A phenylalanine on one of the target's helices, with methionine and leucine side chains nearby, marks the middle of this site on a proteophosphoglycan from Sphingomonadales. The binder is a 74-residue minibinder that presents two helices to it. Every structure and effect described here is computed, not measured.

Target: MPYEPPPELSGLSLAEIAELVAARKLPPVSQWKPSLIEDSHMRIASDGRWYHEGSAIRRPAMVRAFASLLTRNEDGQHWLITPSQKLSIEVEDAAFIAVDLKREGSDIAFRLNTDDLVIAGPDHPIRSHGDPDTPALYLGVRNGTEARLNRSTYAQLVEIALEQDELAVTSGGATFSLIPA

Starting binder: HSKKSSEDELDAILEALEEALEILLILIEIMEAEDGDGEGAKKIKSLKAMLIDMIFKFMMKALDQDKKRRRRRR

Predicted starting complex, target first:
Amino acid sequence: MPYEPPPELSGLSLAEIAELVAARKLPPVSQWKPSLIEDSHMRIASDGRWYHEGSAIRRPAMVRAFASLLTRNEDGQHWLITPSQKLSIEVEDAAFIAVDLKREGSDIAFRLNTDDLVIAGPDHPIRSHGDPDTPALYLGVRNGTEARLNRSTYAQLVEIALEQDELAVTSGGATFSLIPA
Amino acid sequence: HSKKSSEDELDAILEALEEALEILLILIEIMEAEDGDGEGAKKIKSLKAMLIDMIFKFMMKALDQDKKRRRRRR
Repeated sequence: MPYEPPPELSGLSLAEIAELVAARKLPPVSQWKPSLIEDSHMRIASDGRWYHEGSAIRRPAMVRAFASLLTRNEDGQHWLITPSQKLSIEVEDAAFIAVDLKREGSDIAFRLNTDDLVIAGPDHPIRSHGDPDTPALYLGVRNGTEARLNRSTYAQLVEIALEQDELAVTSGGATFSLIPA
Repeated sequence: HSKKSSEDELDAILEALEEALEILLILIEIMEAEDGDGEGAKKIKSLKAMLIDMIFKFMMKALDQDKKRRRRRR
């Protein structure tokens, strides 16, 4: 088992989380100009599970490696980008799921289902999408992709927002309203 | 050796491919820091692209082989 996920957020300080975020090496997908457009035959379900040709991709390190190649353009389409290929991928809701959070001081860090760590801020904004009757919260991840907050993480974030008179949170020097625009 | 031994070998290869992607990214960062924008940097970027495409193809092949392995177990 060569892949080891990072420790749970509860066992990390924000400084340690920031160090892990800074140490993360990601493929430079934005630098590539692939000429071959293909279909990956992959789907990311609304619960964050990955499928290829209808079969679950069960190895977390493979999911994490594929997820490092994801982009989402402004029309909402997702792609896996390699140097030679641009492969379409179906995403039912969001490419990632935020499964935990930690607030320390004026910063909020999230853990994703892919074991990515993200500190909310201007480059990773918290946004509310959808119907006011069925609100959903999303976190900007990378390359235009987002993470949908799961039920428990959503509840934790709302508890933080309710400490103030407005339904909003502050992280990374920015304030994010949890009220749908 | 048994078919279980062949499955252990496939699992080891898949784990190595997962590690290889992480190692490749680290090596690319080191090489880019050393050479900047010159002719060496172009060669490093070309090698980086080739290796990433090879790793991607291996990951896709591993998905197909893992799928076939599960079907044989059923």

Mutations are always in the binder, and each variant is built on and compared with the template, meaning the best design so far.

The first variant combines M59L and M60K on helix 2, where M59 rests on the target's M62, A65 and F66, and M60 on its M42, H52 and F66. Predicted association deteriorates sharply, and no reliable bound arrangement emerges. A lysine charge in such greasy surroundings is a plausible cause, though the pair doesn't isolate it.

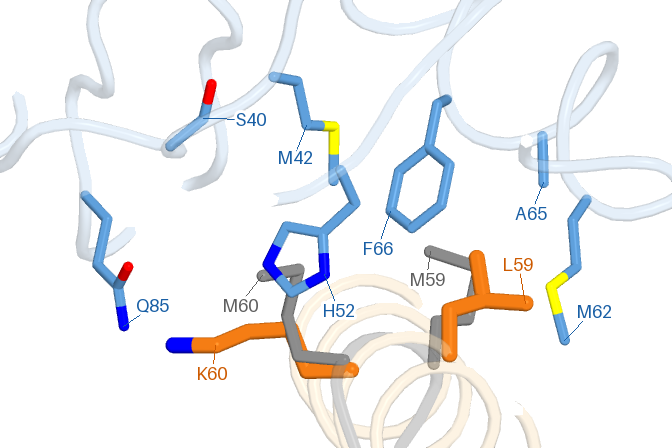
M59L and M60K near target M42, H52, M62 and F66, with old side chains gray, new ones orange and the target's residues blue. Throughout, dashed lines are the polar contacts of just the one model drawn; the description keeps to bonds found in a majority of the models.

Next, M59L is paired with E22M, which replaces a helix 1 glutamate salt-bridged to the target's R24 and R64. This variant is predicted to bind about as strongly as the template. M22 lies against target K25, L59 keeps only target F66, and binder E18 takes over the bridge to R64, perhaps compensating.

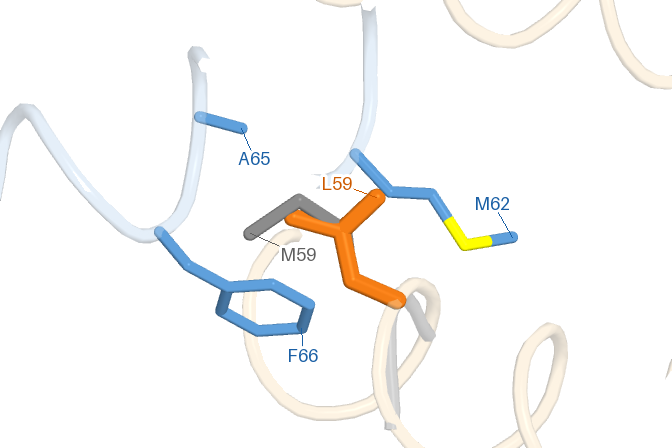
M59L beside target M62, A65 and F66.

I28G and D53E follow. I28 has no lasting target contact, while D53 hydrogen-bonds to the target's T82 and S84. The pair helps modelled binding and becomes the template. Both positions keep their previous contact pattern, so the cause is unclear, but binder I52 now reaches target P27 and binder D66 bridges to target R59.

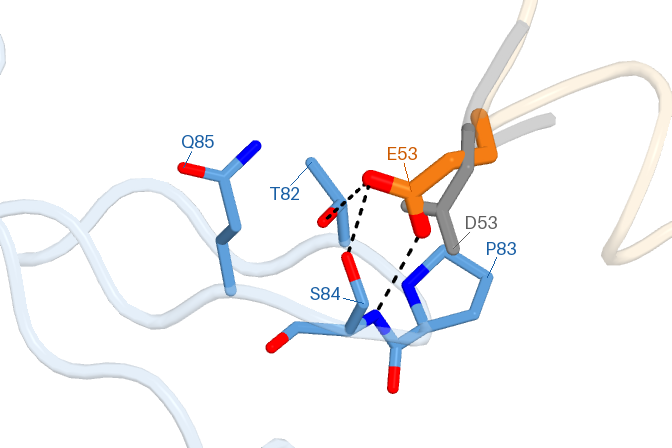
D53E beside target T82, P83 and S84.

E22Q changes a glutamate that, in this template, no longer holds a steady contact. Predicted binding is stronger, and the mutation is carried forward. Q22 packs against target K25 and hydrogen-bonds to its backbone. An amide can donate a hydrogen bond where a carboxylate cannot, which may contribute.

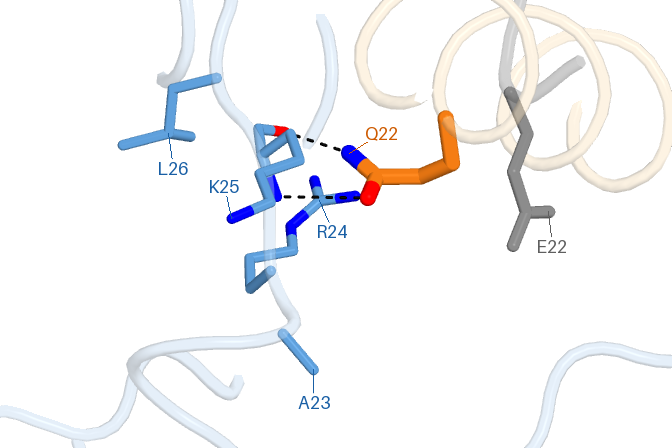
E22Q beside target R24, K25 and L26.

I52E and D66Q alter an isoleucine lying on the target's P27 and W32 and the aspartate paired with its R59. The modelled interaction is strongly disfavoured. The binder shifts, leaving E52 against target P83 and Q66 at target A56 and I57. A carboxylate is probably a poor partner for proline and tryptophan rings, although the lost salt bridge could also matter.

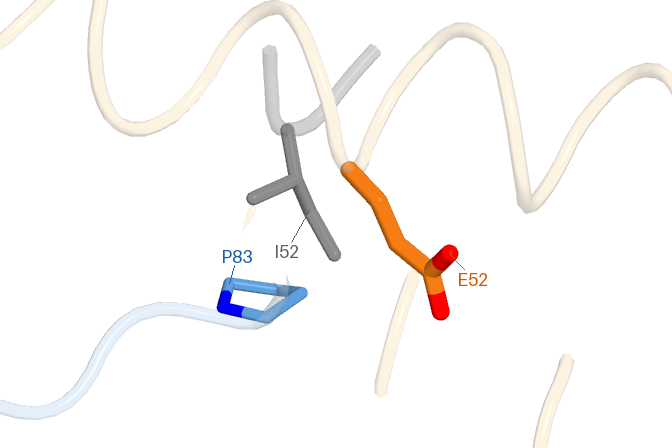
I52E near target P83, with the old binder laid onto the new pose.

K48I and A62V replace a lysine with no stable contact and an alanine that only grazes target M62. The predicted interaction benefits, and both mutations join the template. I48 settles on target P28, and V62 on target R59 and M62. Each seems to extend the nonpolar contact surface, but their shares can't be separated.

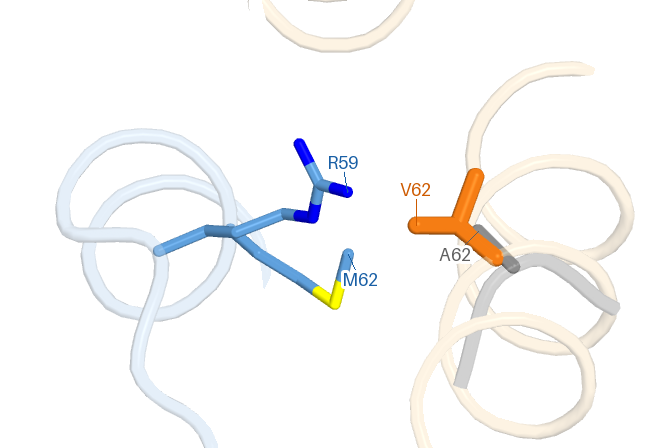
A62V beside target R59 and M62.

In E15Q with E29I, the first glutamate touches target Y3 and the second forms a salt bridge with target K25. Computed association seems to hold, and the template stays. Q15 hydrogen-bonds to target R64 and I29 meets target P27, apparently an even exchange.

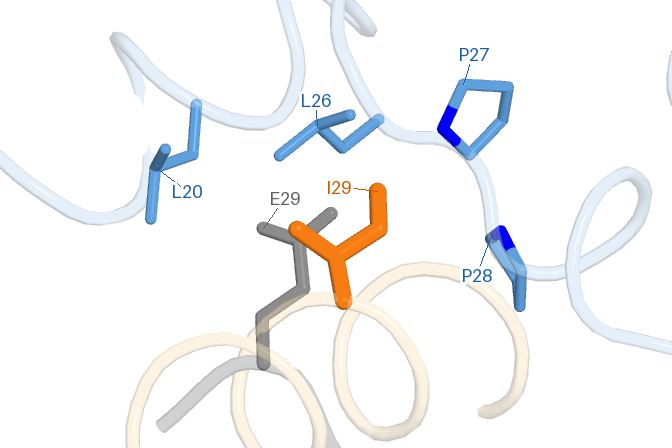
E29I near target L26, P27 and P28, with the old binder laid onto the new pose.

M59L now appears alone, replacing the methionine on target M62, A65 and F66. The variant is expected to bind about as well as the template. Leucine retains M62 and F66, so either hydrophobic side chain seems adequate. That points toward M60K as the trouble in the first variant.

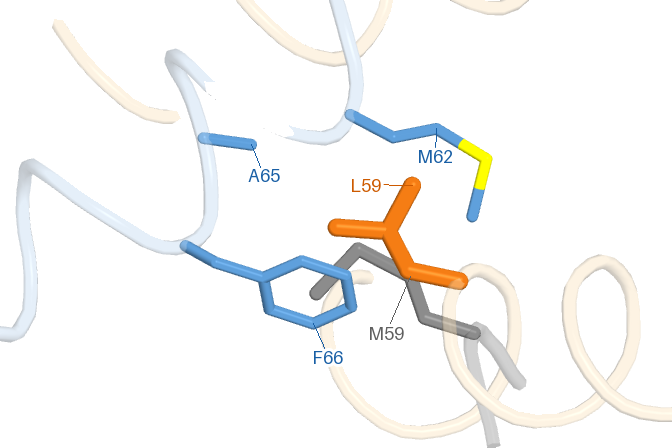
M59L beside target M62, A65 and F66.

Q22K and F56I change the glutamine at target R24 and K25 and the phenylalanine on target F66, T82 and L87. Together they neither help nor hurt predicted binding. The pose moves, with K22 bridging to target D116 and I56 touching target L69 and T82. These new partners may offset the lost ones.

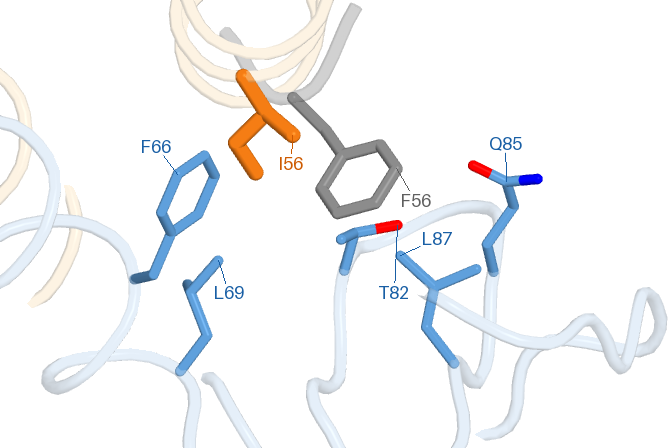
F56I among target F66, L69, T82 and L87.

R69Y and R70W remove arginines that sit near like charges, the target's R59 and R58 respectively; R70 also hydrogen-bonds to the backbone of target A56. Modelled binding is on par with the template. Y69 finds no steady partner and W70 lies on R58, so any repulsion there was probably minor.

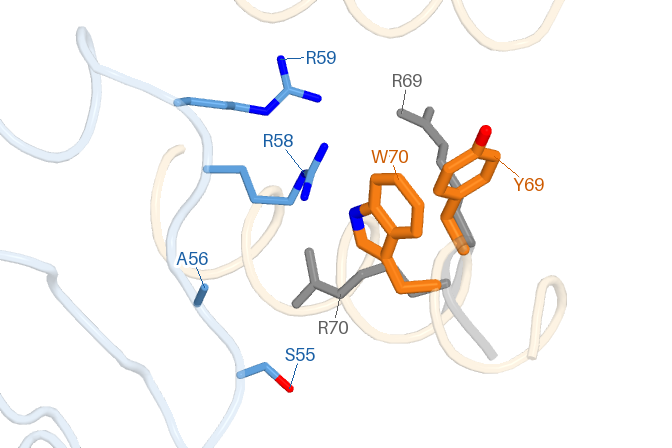
R69Y and R70W near target A56, R58 and R59.

D66N neutralizes the aspartate bridged to target R59. The computed interaction is essentially unaffected, although N66 makes no persistent contact. The bridge looks dispensable, which makes I52E the likelier culprit in the earlier I52E and D66Q pair.

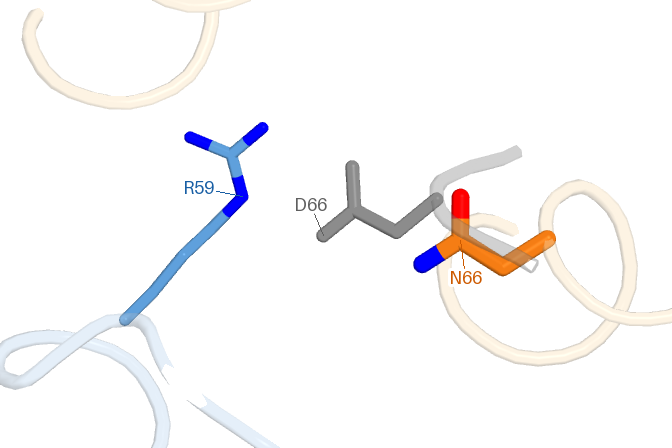
D66N near target R59.

L25D and M60K put charges in place of a leucine on target K25 and L26 and the methionine on target M42, H52 and F66. The predicted interaction suffers badly. D25 keeps only K25, while K60 loses the methionine's partners and hydrogen-bonds to the backbone of target S40. Lost hydrophobic packing is the likely reason, and L25D may share the blame.

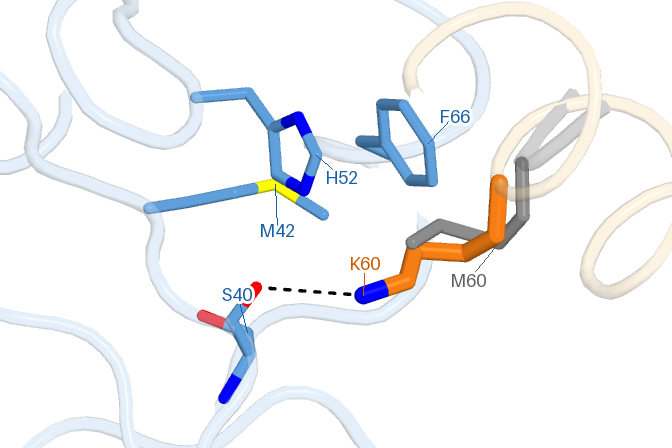
M60K near target S40, M42, H52 and F66.

E29Q and R70L give up the salt bridge to target K25 and the hydrogen bond to target A56. Modelled association seems to hold steady. Q29 leans on target L26 and L70 just brushes target S55, suggesting that neither polar contact is essential.

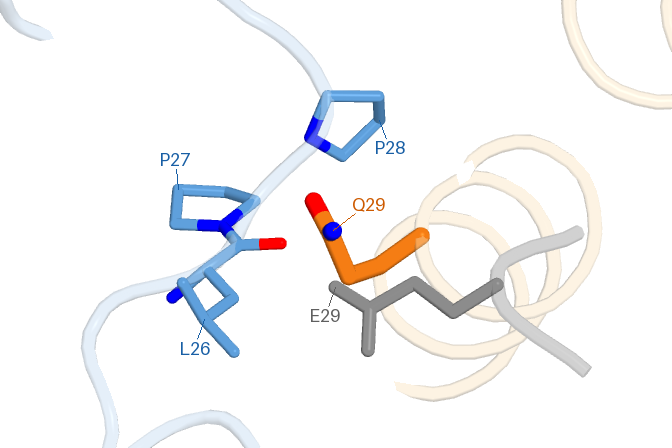
E29Q near target L26, P27 and P28, with the old binder laid onto the new pose.

E7D shortens a glutamate linked to target R59 by a backbone hydrogen bond. The variant is predicted to bind roughly as strongly as the template. D7 forms a salt bridge with R59, but the pose shifts and binder E15 leaves target Y3, so the changes may cancel.

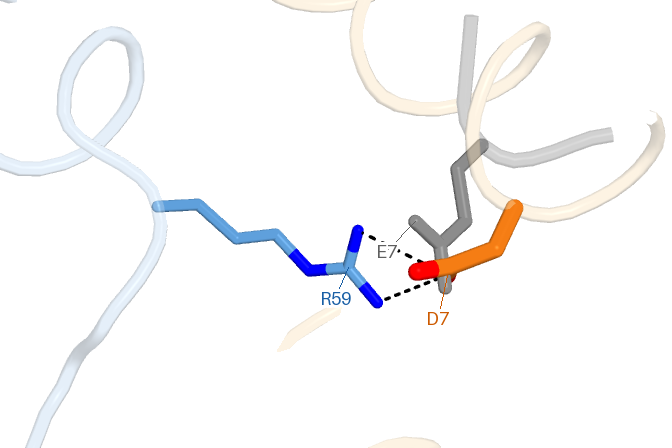
E7D beside target R59.

E7K and Q22F change that same glutamate, along with the glutamine hydrogen-bonded to the backbone of target K25. The pair hurts predicted binding. K7 has no steady contact, and F22 touches K25 without the hydrogen bond. Other variants lose both bonds harmlessly, so a positive charge near target R59 or the bulky ring may be responsible.

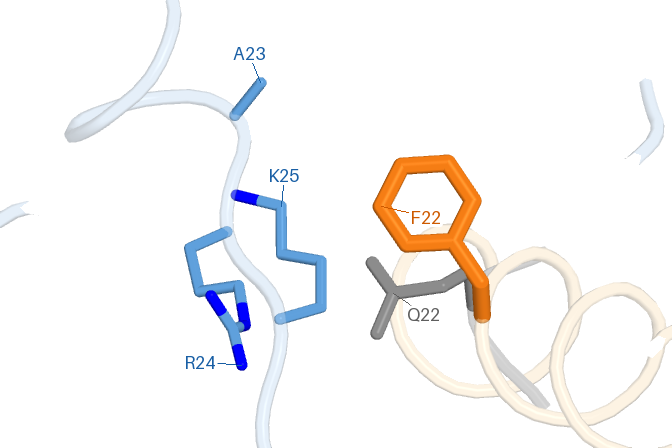
Q22F beside target A23, R24 and K25.

F56M replaces the ring resting on target F66, T82 and L87. Computed binding is comparable to the template's. M56 contacts target F66, L69 and T82, so, as with isoleucine, a nonaromatic hydrophobe seems sufficient.

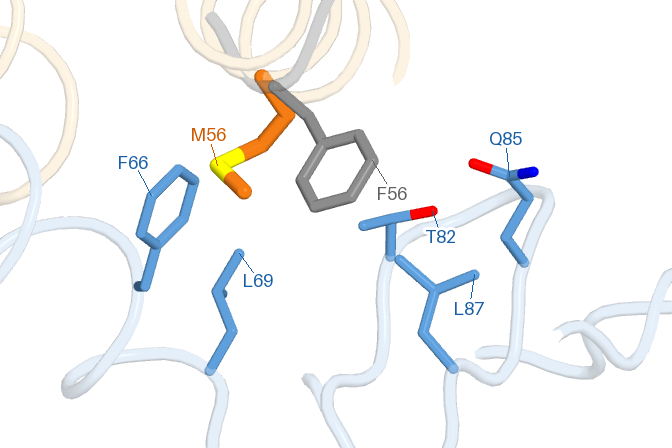
F56M among target F66, L69, T82 and L87.

The best design overall carries E22Q, I28G, K48I, D53E and A62V. It is predicted to bind far better than the starting binder, with a confidently modelled interface.

Final binder: HSKKSSEDELDAILEALEEALQILLILGEIMEAEDGDGEGAKKIKSLIAMLIEMIFKFMMKVLDQDKKRRRRRR

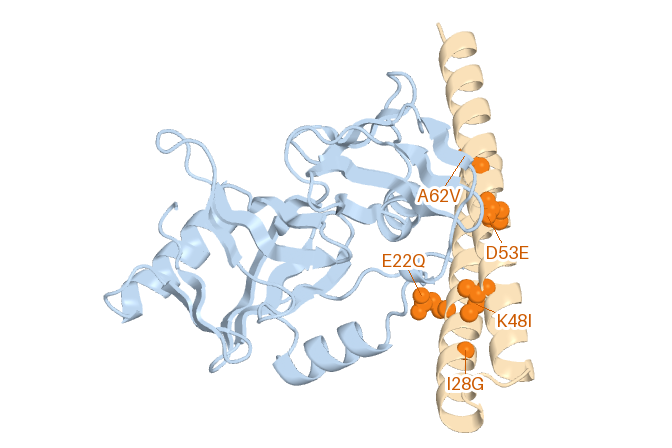
The final complex, with the target pale blue, the binder pale orange and side chains that differ from the start as orange spheres.

The predictions favor a hydrophobic face on helix 2, with binder positions 56, 59, 60 and 63 around target F66. Position 56 accepts phenylalanine, methionine or isoleucine, and 59 accepts methionine or leucine; L63 is untested. Binder I52 and I48 cover the target's W32, P27 and P28, and V62 extends the face over target M62.

Around that core, the favored design uses glutamate at binder position 53 for target T82 and S84, and glutamine at 22 for the backbone of target K25. Binder positions 15, 29, 66, 69 and 70 look tolerant, and adding or removing a peripheral salt bridge tends to change little.

The main thing to avoid is charge in place of hydrophobic packing, especially at binder positions 60 and 52 and possibly 25, though each was tested only alongside another mutation. Lysine at 7 combined with phenylalanine at 22 is also disfavoured.